# Editing a nanobody against an EthD domain-containing protein

The target is an EthD domain-containing protein from Betaproteobacteria: MIFMSQSGLTDPGREGDWDLWYLEHLRVMVSVDGVDSAQRFKTSSPGYSPSLAMYSMRSAAVFQDPYYLSIRGLGEFLPLIDRRHYHRNLFAGLDSAPAVAADEILLVWDAAAPRESPGVAFSWLEAVAIDRSTPYRGVAVVTATQARELALAGGIARYVPASAVFHKAPPAAP

The starting binder is this nanobody, numbered sequentially along its chain: DVQLQESGGGLVQAGGSLRLSCAASGSIFDLFGIGWWRQAPGKEREFVARILNVGDPFLADSVKGRFTISIDSAENTLALQMNRLKPEDTAVYYCFANSWNDYWGQGTQVTVSS

Computed backbone of the complex, before any changes:
């Protein structure tokens, strides 16, 4: 299952501190039993929250885990969140979140039902728990070059990776 | 591990310009959240600017319109062009990047005299 937490700040002057806090928060999140990966993204696409954190999550049982409940949420930044952008959704349709490289973009498409887009193969996710701020979310990973060349329909966001992919298990040493 | 090394700091008069560079030991295009932070004496470290590889640059309001951030792919460096410098810009400037870990440079001193 895929957990997505969307947000934005009321004060853009705190964005640098917010980004730095979020890197540590992603590391804490992958220490939770049943959270296997985390990656954060940013967008300026209209109609979408500026920040998106995406997690590979085993099941909704994670939200009842006492450790998760002790570390969850936006901490010191909670008073600074623009509530119009705050959405939390658990999605079914993939077992693991796609990894997005530094030169790639995550495409996000919120819709009432799964849709086709010429030139892009979306994986369609169904919102199954929490806010259900959209019934369906399409996800696709494309290169930055493809994203510039594609004539994307309205309502598709371009989310740029703002972090590496953090895993529960450490990566192979360089 | 990634190592970051700043250069280009120094003493400049108010209204002057400096260009900072940050060299990375690996490919800068494999890094995330690449940017500049600064710390003045007795103050907390503050954000200056960042660039995402495939995104638009973002600058702090205090430097917007005066500073420009860029990546030099040929030199594998991050650059900060600082124009119309003010005494308030006096600080140690740090390069930052994320990969598996957070990486900080050693810092370069910028001093703006009145």
């Amino acid at each position: 299952m895929i957990f997505m937490s969307q947000s934005g700040l009321t004060d853009p002057g705190r964005e640098g501190d917010w980004d730095l806090w979020y890197l540590e928060h992603l590391r804490v999140m992958v220490s939770v039993d049943g959270v296997d990966s985390a990656q954060r993204f940013k967008t300026s696409s209209p109609g979408y929250s500026p920040s998106l954190a995406m997690y590979s999550m085993r099941s909704a049982a994670v939200f009842q885990d006492p450790y998760y409940l002790s570390i969850r949420g936006l901490g010191e930044f909670l008073p600074l969140i623009d509530r119009r952008h705050y959405h939390r959704n658990l999605f079914a349709g993939l077992d693991s979140a796609p990894a997005v490289a530094a030169d790639e973009i995550l495409l996000v498409w919120d819709a009432a039902a799964p849709r086709e887009s010429p030139g892009v193969a979306f994986s369609w996710l169904e919102a199954v728990a929490i806010d259900r701020s959209t019934p369906y979310r399409g996800v696709a990973v494309v290169t930055a070059t493809q994203a510039r060349e594609l004539a994307l329909a309205g309502g598709i966001a371009r989310y740029v990776p703002a972090s590496a992919v953090f895993h529960k298990a450490p990566p192979a040493a360089p | 591990d990634v190592q970051l090394q700043e250069s280009g700091g120094g003493l400049v008069q108010a209204g002057g310009s400096l260009r900072l560079s940050c060299a990375a030991s690996g490919s800068i295009f494999d890094l995330f959240g690449i940017g500049w932070w600064r710390q003045a004496p007795g103050k907390e470290r503050e954000f200056v600017a960042r660039i995402l590889n495939v995104g638009d640059p973002f600058l702090a309001d205090s430097v917007k319109g005066r500073f420009t951030i860029s990546i030099d792919s040929a030199e594998n460096t991050l650059a900060l062009q600082m124009n119309r410098l003010k005494p308030e810009d006096t600080a140690v400037y740090y390069c930052f990047a994320n990969s598996w870990n957070d990486y900080w440079g050693q810092g370069t001193q910028v001093t703006v005299s009145s």

All structures and outcomes here are computed predictions, and none has been tested by experiment.

## Step 1: G55Y and N101D

Problem: Binder G55 in CDR2 grazes target V160, and binder N101 in CDR3 grazes target R27. How do G55Y and N101D alter recognition of the target?

Solution: Predicted recognition worsens sharply, so the starting design remains the parent sequence. The variant has no reliable placement on the target. The loop may need glycine's flexibility, but either edit could be responsible.

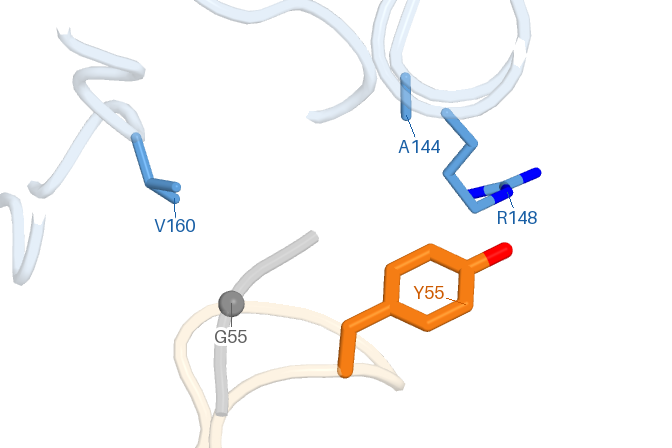
G55Y is laid onto the parent's pose, with the old residue gray, the new side chain orange and target A144, R148 and V160 blue. Here and below, any dashes link polar atoms that lie close in one sampled model; only those that persist from model to model count as bonds in the text.

## Step 2: F32N and G55P

Problem: Binder F32 in CDR1 nestles against target loop residues A101, A102 and P161 through A164, while G55 skims target V160. Does binding get worse or better with F32N and G55P?

Solution: Much worse, by prediction, and the edits are dropped. No dependable complex emerges. Asparagine probably cannot replace a ring on this largely nonpolar patch, and proline may distort CDR2.

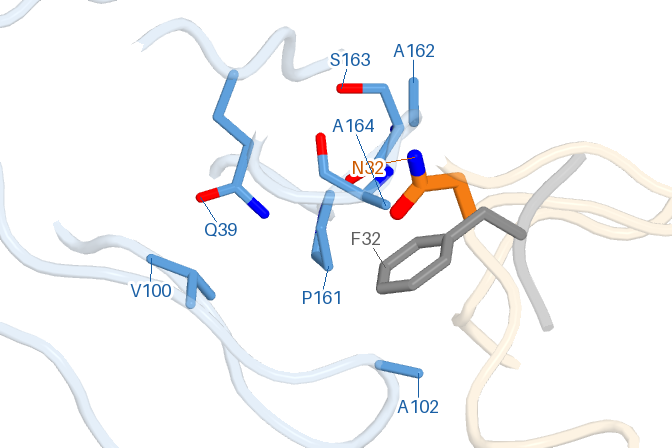
F32N is overlaid on the parent's pose beside target A102 and P161 through A164.

## Step 3: S99D and D102A

Problem: In the binder's CDR3, S99 brushes target A164 and F166, and D102 forms a salt bridge with target R27. Are S99D and D102A predicted to strengthen or weaken binding?

Solution: They are predicted to weaken it greatly, so the parent sequence stays. The binder's position becomes uncertain. Alanine cannot form the salt bridge, and an acid at position 99 apparently does not compensate.

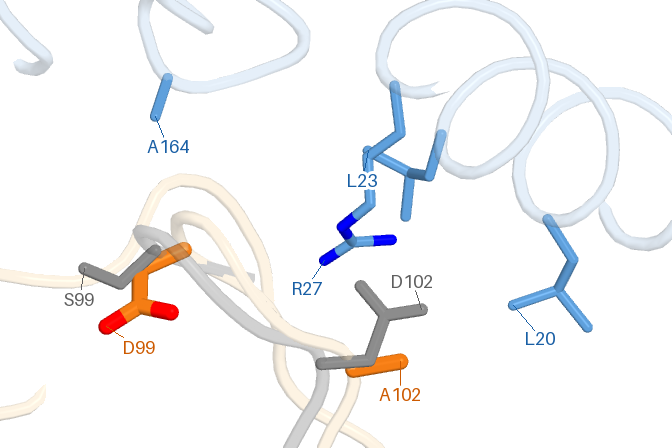
S99D and D102A appear with target L20, L23, R27 and A164.

## Step 4: F96L and S99I

Problem: Binder F96 in CDR3 rests on target helix residues L20 and L23, while S99 just reaches target A164 and F166. What do F96L and S99I do to recognition?

Solution: Modelled recognition falls steeply, and neither edit is kept. There is no trustworthy pose to inspect. Leucine may cover the helix less fully than phenylalanine, or branched isoleucine may crowd CDR3.

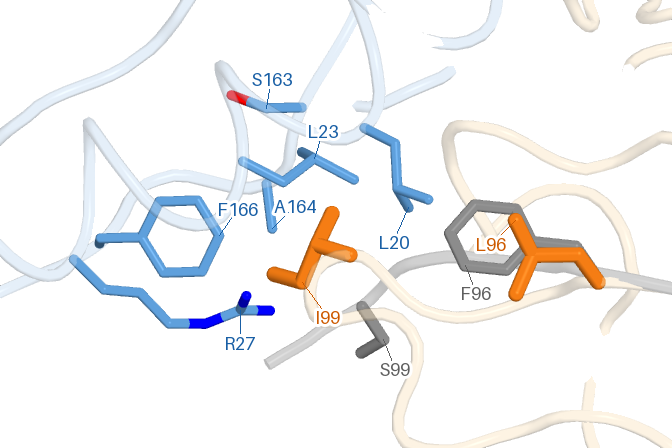
F96L and S99I are laid onto the parent's pose near target L20, L23, A164 and F166.

## Step 5: F32L and D102E

Problem: Binder F32 covers the target's alanine-rich loop patch, and binder D102 pairs with target R27. Is binding worse or better with the conservative edits F32L and D102E?

Solution: It is expected to be far worse, and the parent sequence stands. The variant finds no convincing fit. Glutamate keeps the negative charge, so losing the flat aromatic ring seems the likelier cause.

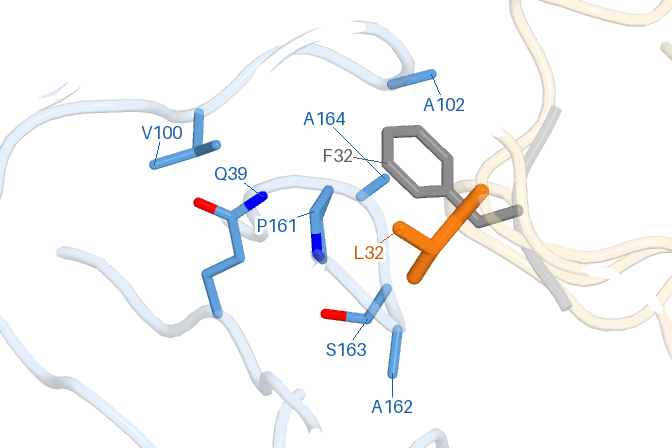
F32L is superimposed on the parent's pose by target V100, A102 and P161 through A164.

## Step 6: F32D and F96N

Problem: Binder F32 lies against the target's loops, and F96 against target L20 and L23. Should F32D and F96N strengthen or weaken binding?

Solution: They are predicted to weaken it severely and are discarded. No reliable arrangement results. Both edits put small polar groups where rings cover nonpolar surface, and shielding such groups from water is probably costly.

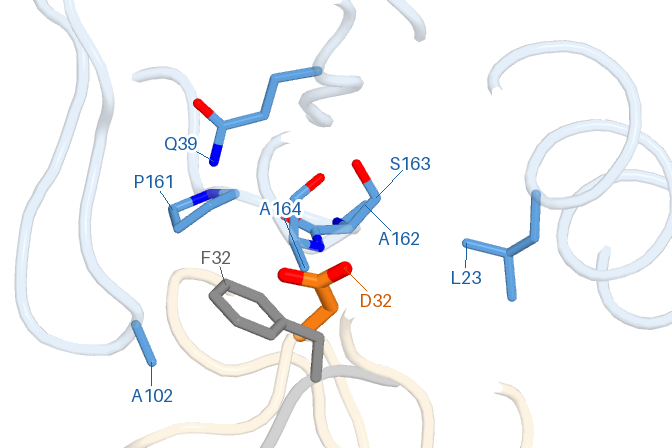
F32D is set on the parent's pose near target Q39, A102 and P161 through A164.

## Step 7: F32M and G55L

Problem: Binder F32 contacts the patch around target P161, and G55 lightly touches neighbouring target V160. How do F32M and G55L change recognition?

Solution: Computed recognition is much poorer, leaving the parent sequence unchanged. The binder cannot be placed with confidence. Hydrophobicity alone seems insufficient: flexible methionine lacks the ring's shape, and leucine may not fit where glycine does.

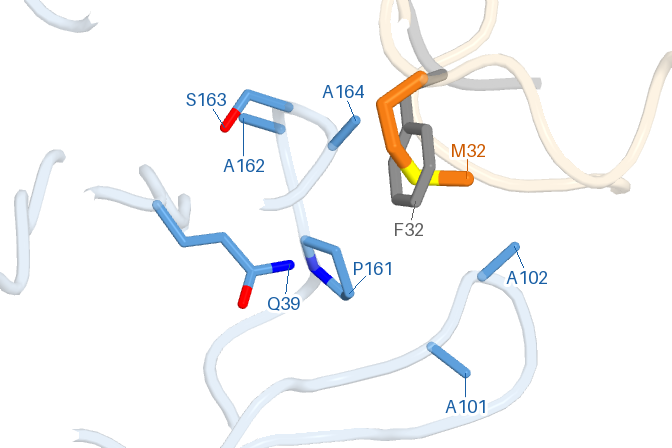
F32M is shown with target A101, A102 and P161 through A164.

## Step 8: F32Q and N101W

Problem: Binder F32 sits on the target's loop patch, while N101 hardly meets target R27. Does binding get worse or better with F32Q and N101W?

Solution: Far worse, according to the prediction, and both edits are set aside. The pose is unresolved. Polar glutamine probably suits the patch poorly, and a new ring in another binder loop does not rescue it.

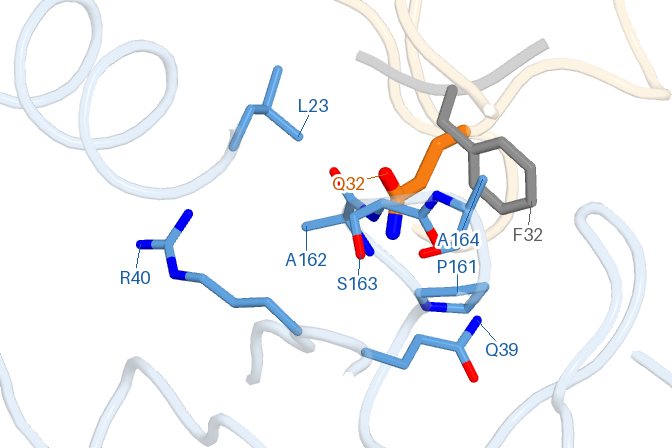
F32Q is overlaid on the parent's pose beside target Q39, R40 and P161 through A164.

## Step 9: V54G and G55R

Problem: Binder V54 in CDR2 tucks against target D103, I105, A144 and V160, the last of which G55 also grazes. Are V54G and G55R expected to strengthen or weaken binding?

Solution: They are expected to weaken it greatly, so the parent sequence is retained. No credible complex forms. Removing valine probably leaves a nonpolar surface uncovered, and arginine adds bulk and charge beside it.

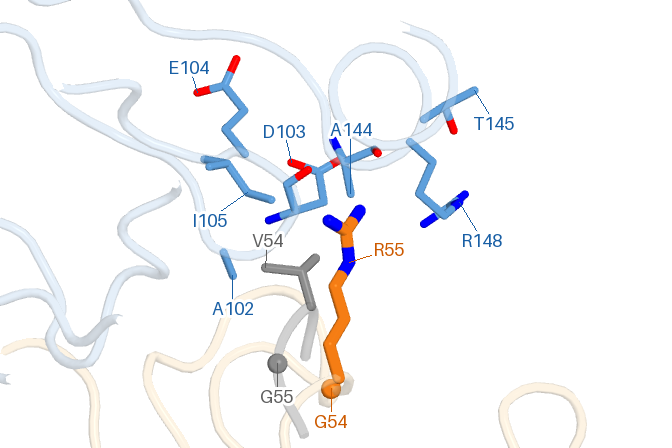
V54G and G55R are laid onto the parent's pose near target D103, I105, A144 and R148.

## Step 10: L31F and D102E

Problem: Binder L31 in CDR1 skims target A102, and binder D102 holds the salt bridge to target R27. How do L31F and D102E affect recognition?

Solution: Predicted recognition improves, and this variant becomes the parent sequence. Binder E102 keeps the salt bridge and also leans on target L23, while F31 still only skims target A102. Binder N98 moves its hydrogen bond from the backbone of target A164 to that of A162, and binder W100 settles against target A164.

Glutamate's extra methylene plausibly lets it serve both helix residues, although the edits are not tested separately. Its presence here also points to F32L as the trouble in step 5.

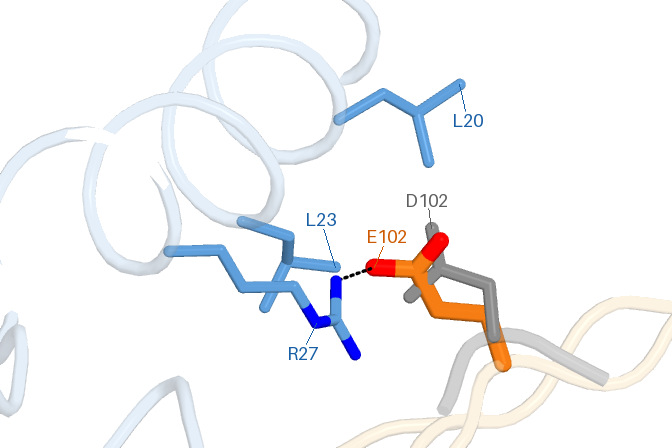
D102E appears beside target L20, L23 and R27.

## Step 11: D30A and S99R

Problem: Binder D30 in CDR1 makes glancing contact with target A102, as S99 does with target A164. Does binding get worse or better with D30A and S99R?

Solution: Much better, by prediction, and both edits join the parent sequence. Binder A30 still only grazes target A102, and R99 merely brushes target A164 and F166, so contacts do not explain the gain. The edits make the binder less negative, which might help near acidic target residues such as D103.

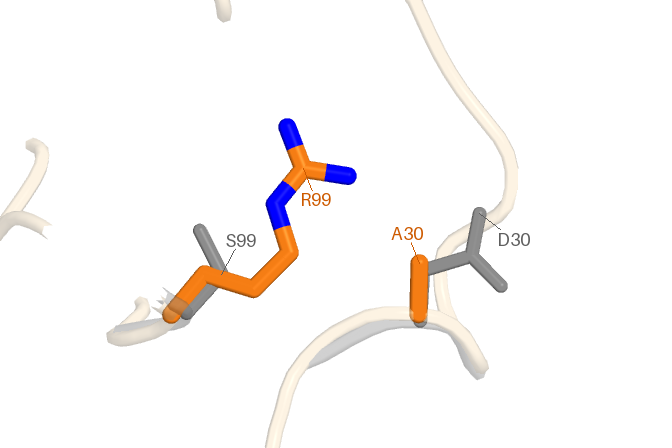
D30A and S99R are shown, with no target residue close enough to draw.

## Step 12: R50Y and E102D

Problem: Binder R50 in CDR2 forms a salt bridge with target D19 but lies near the like charge of target K42. Binder E102 engages target L23 and R27. Will R50Y and E102D strengthen or weaken predicted binding?

Solution: They are predicted to weaken it substantially and are not kept. Binder Y50 scarcely reaches target D19, while D102 keeps the bridge to target R27 but loses L23. Binder D61 also comes near another acid, target D11. These costs apparently outweigh any relief from removing the charge near target K42.

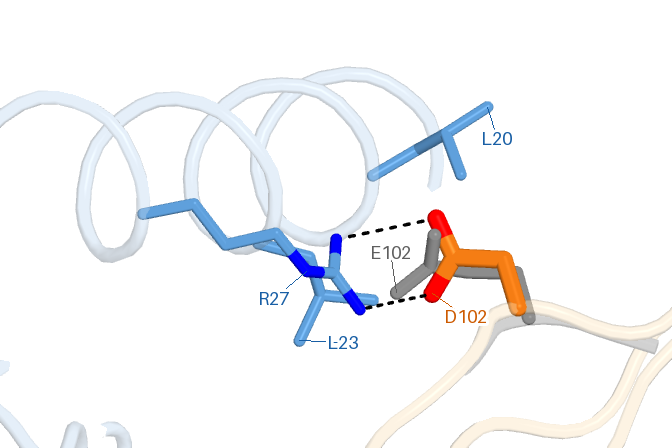
E102D is shown with target L20, L23 and R27.

## Step 13: A30M and N98M

Problem: Binder A30 brushes target A102. In CDR3, N98 rests on target L23 and hydrogen-bonds to the backbone of target A162. How do A30M and N98M alter recognition?

Solution: Modelled recognition worsens greatly, and the parent sequence stays. Binder M30 makes no lasting contact, and M98 only grazes target D19 and A162. Despite new backbone hydrogen bonds elsewhere, binder E102 loses target L23 and R27, and V54 loses target I105. Asparagine's hydrogen bond may hold CDR3 in position, a role methionine's side chain cannot fill.

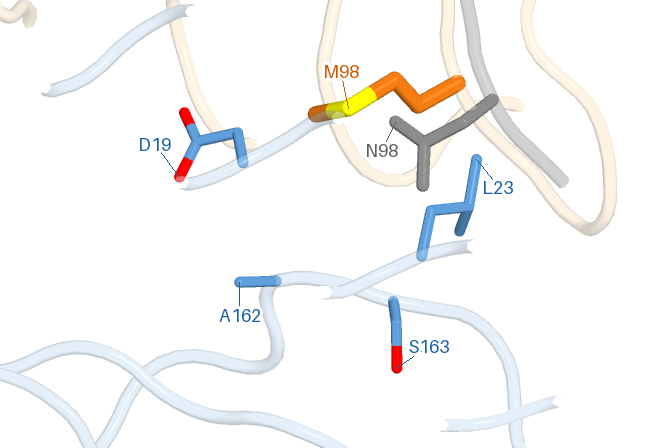
N98M appears among target D19, L23, A162 and S163.

## Step 14: F32L and N53D

Problem: Binder F32 covers target A101, A102, P161, S163 and A164, and N53 in CDR2 also presses on target A102. Is binding worse or better with F32L and N53D?

Solution: Predicted binding is far worse, so neither edit carries forward. The placement is too uncertain to give contacts. Losing the ring is again a likely cause, and the new aspartate may be repelled by target D103.

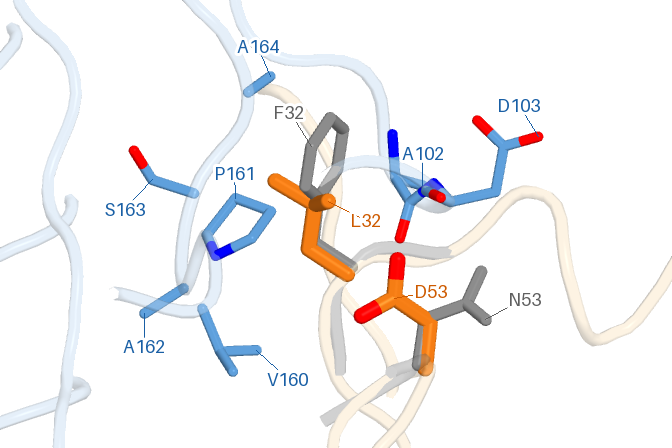
F32L and N53D are overlaid on the parent's pose near target A102, D103 and V160 through A164.

## Step 15: F58H and N101G

Problem: Binder F58 in CDR2 lies against target helix residue E15, and N101 skims target R27. Are F58H and N101G predicted to strengthen or weaken binding?

Solution: They are predicted to weaken it, and the parent sequence holds. Binder H58 keeps the contact with target E15 and adds a hydrogen bond to it, while N53 gains one to the backbone of target A102. The contacts therefore leave the loss unexplained. Exposed hydrogen bonds may earn little in competition with water, and glycine may loosen CDR3.

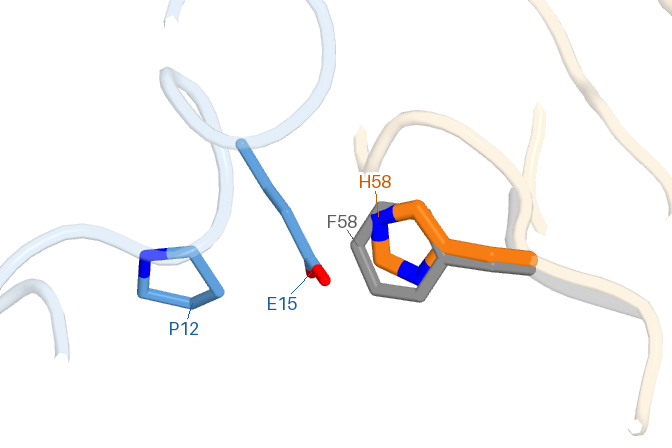
F58H is shown beside target P12 and E15.

## Step 16: G55S and R99M

Problem: Binder G55 just reaches target V160, and R99 brushes target A164 and F166. What happens to recognition with G55S and R99M?

Solution: Computed recognition drops sharply, and the edits are discarded. Binder S55 now sits against target V160, and M99 grazes only target A164, changes that hardly account for the drop. Losing arginine's charge or glycine's backbone freedom would each fit the earlier results at these positions.

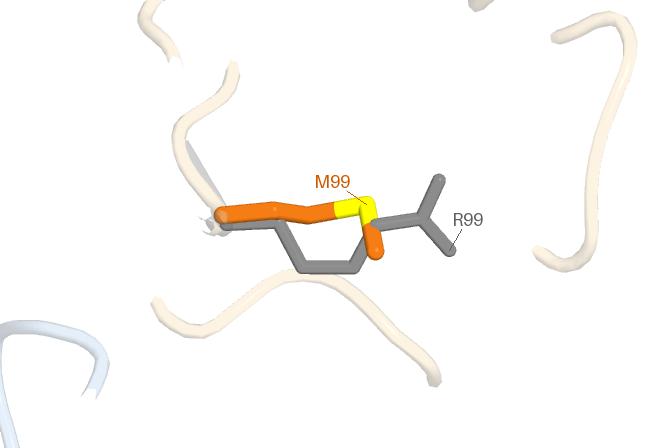
R99M is shown, with no target residue near enough to include.

## Step 17: F32L and E102W

Problem: Binder F32 occupies the target's loop patch, while E102 touches target L23 and pairs with target R27. Does binding get worse or better with F32L and E102W?

Solution: Much worse, the prediction says, and the parent sequence is unchanged. No dependable pose remains. Tryptophan cannot form the salt bridge and leucine offers less surface than phenylalanine, so the helix and loop contacts probably both suffer.

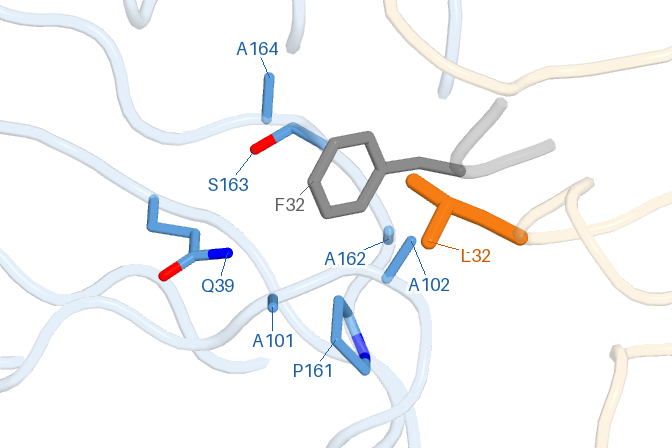
F32L appears with target A101, A102 and P161 through A164.

## What this target wants from a binder

The best design comes from step 11 and carries D30A, L31F, S99R and D102E: DVQLQESGGGLVQAGGSLRLSCAASGSIFAFFGIGWWRQAPGKEREFVARILNVGDPFLADSVKGRFTISIDSAENTLALQMNRLKPEDTAVYYCFANRWNEYWGQGTQVTVSS

It is predicted to bind far better than the starting design, and its interface is modelled with confidence.

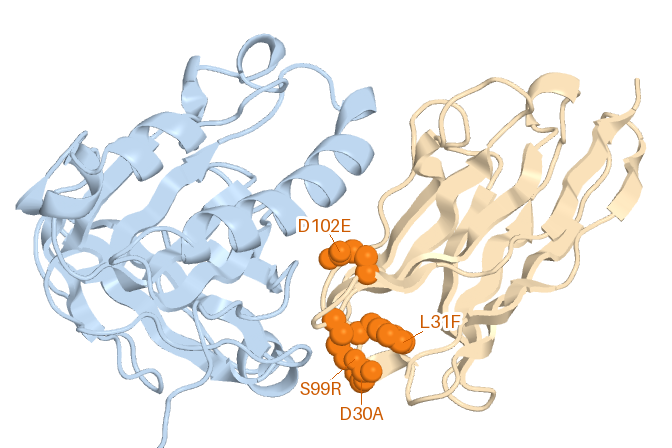
The whole final complex shows the target in pale blue and the binder in pale orange, with side chains that differ from the start as orange spheres.

On the target's loops and strands, the predictions favor an aromatic ring at binder position 32, against target A101, A102, P161, S163 and A164. Beside it, the aliphatic binder residues L52 and V54 cover target V160, with V54 also reaching I105. Binder N98 supplies a short polar side chain that bonds to the target's backbone.

Along the target's helix, they favor aromatic cover flanked by complementary charges. Binder W37, F47, F58, F96 and W104 together cover target E15, G16 and L20. Binder R50 pairs with target D19, and E102 is long enough to engage both target L23 and R27. At the rim, binder A30 and R99 are favored together, possibly for their effect on charge.

The predictions argue against replacing binder F32 with a nonaromatic residue, giving G55 a side chain, shrinking V54 or F96, or removing either salt bridge or the N98 hydrogen bond. Every step changes two residues, so these lessons about single positions remain inferences, best supported at F32 and G55, where varied replacements all accompany large predicted losses.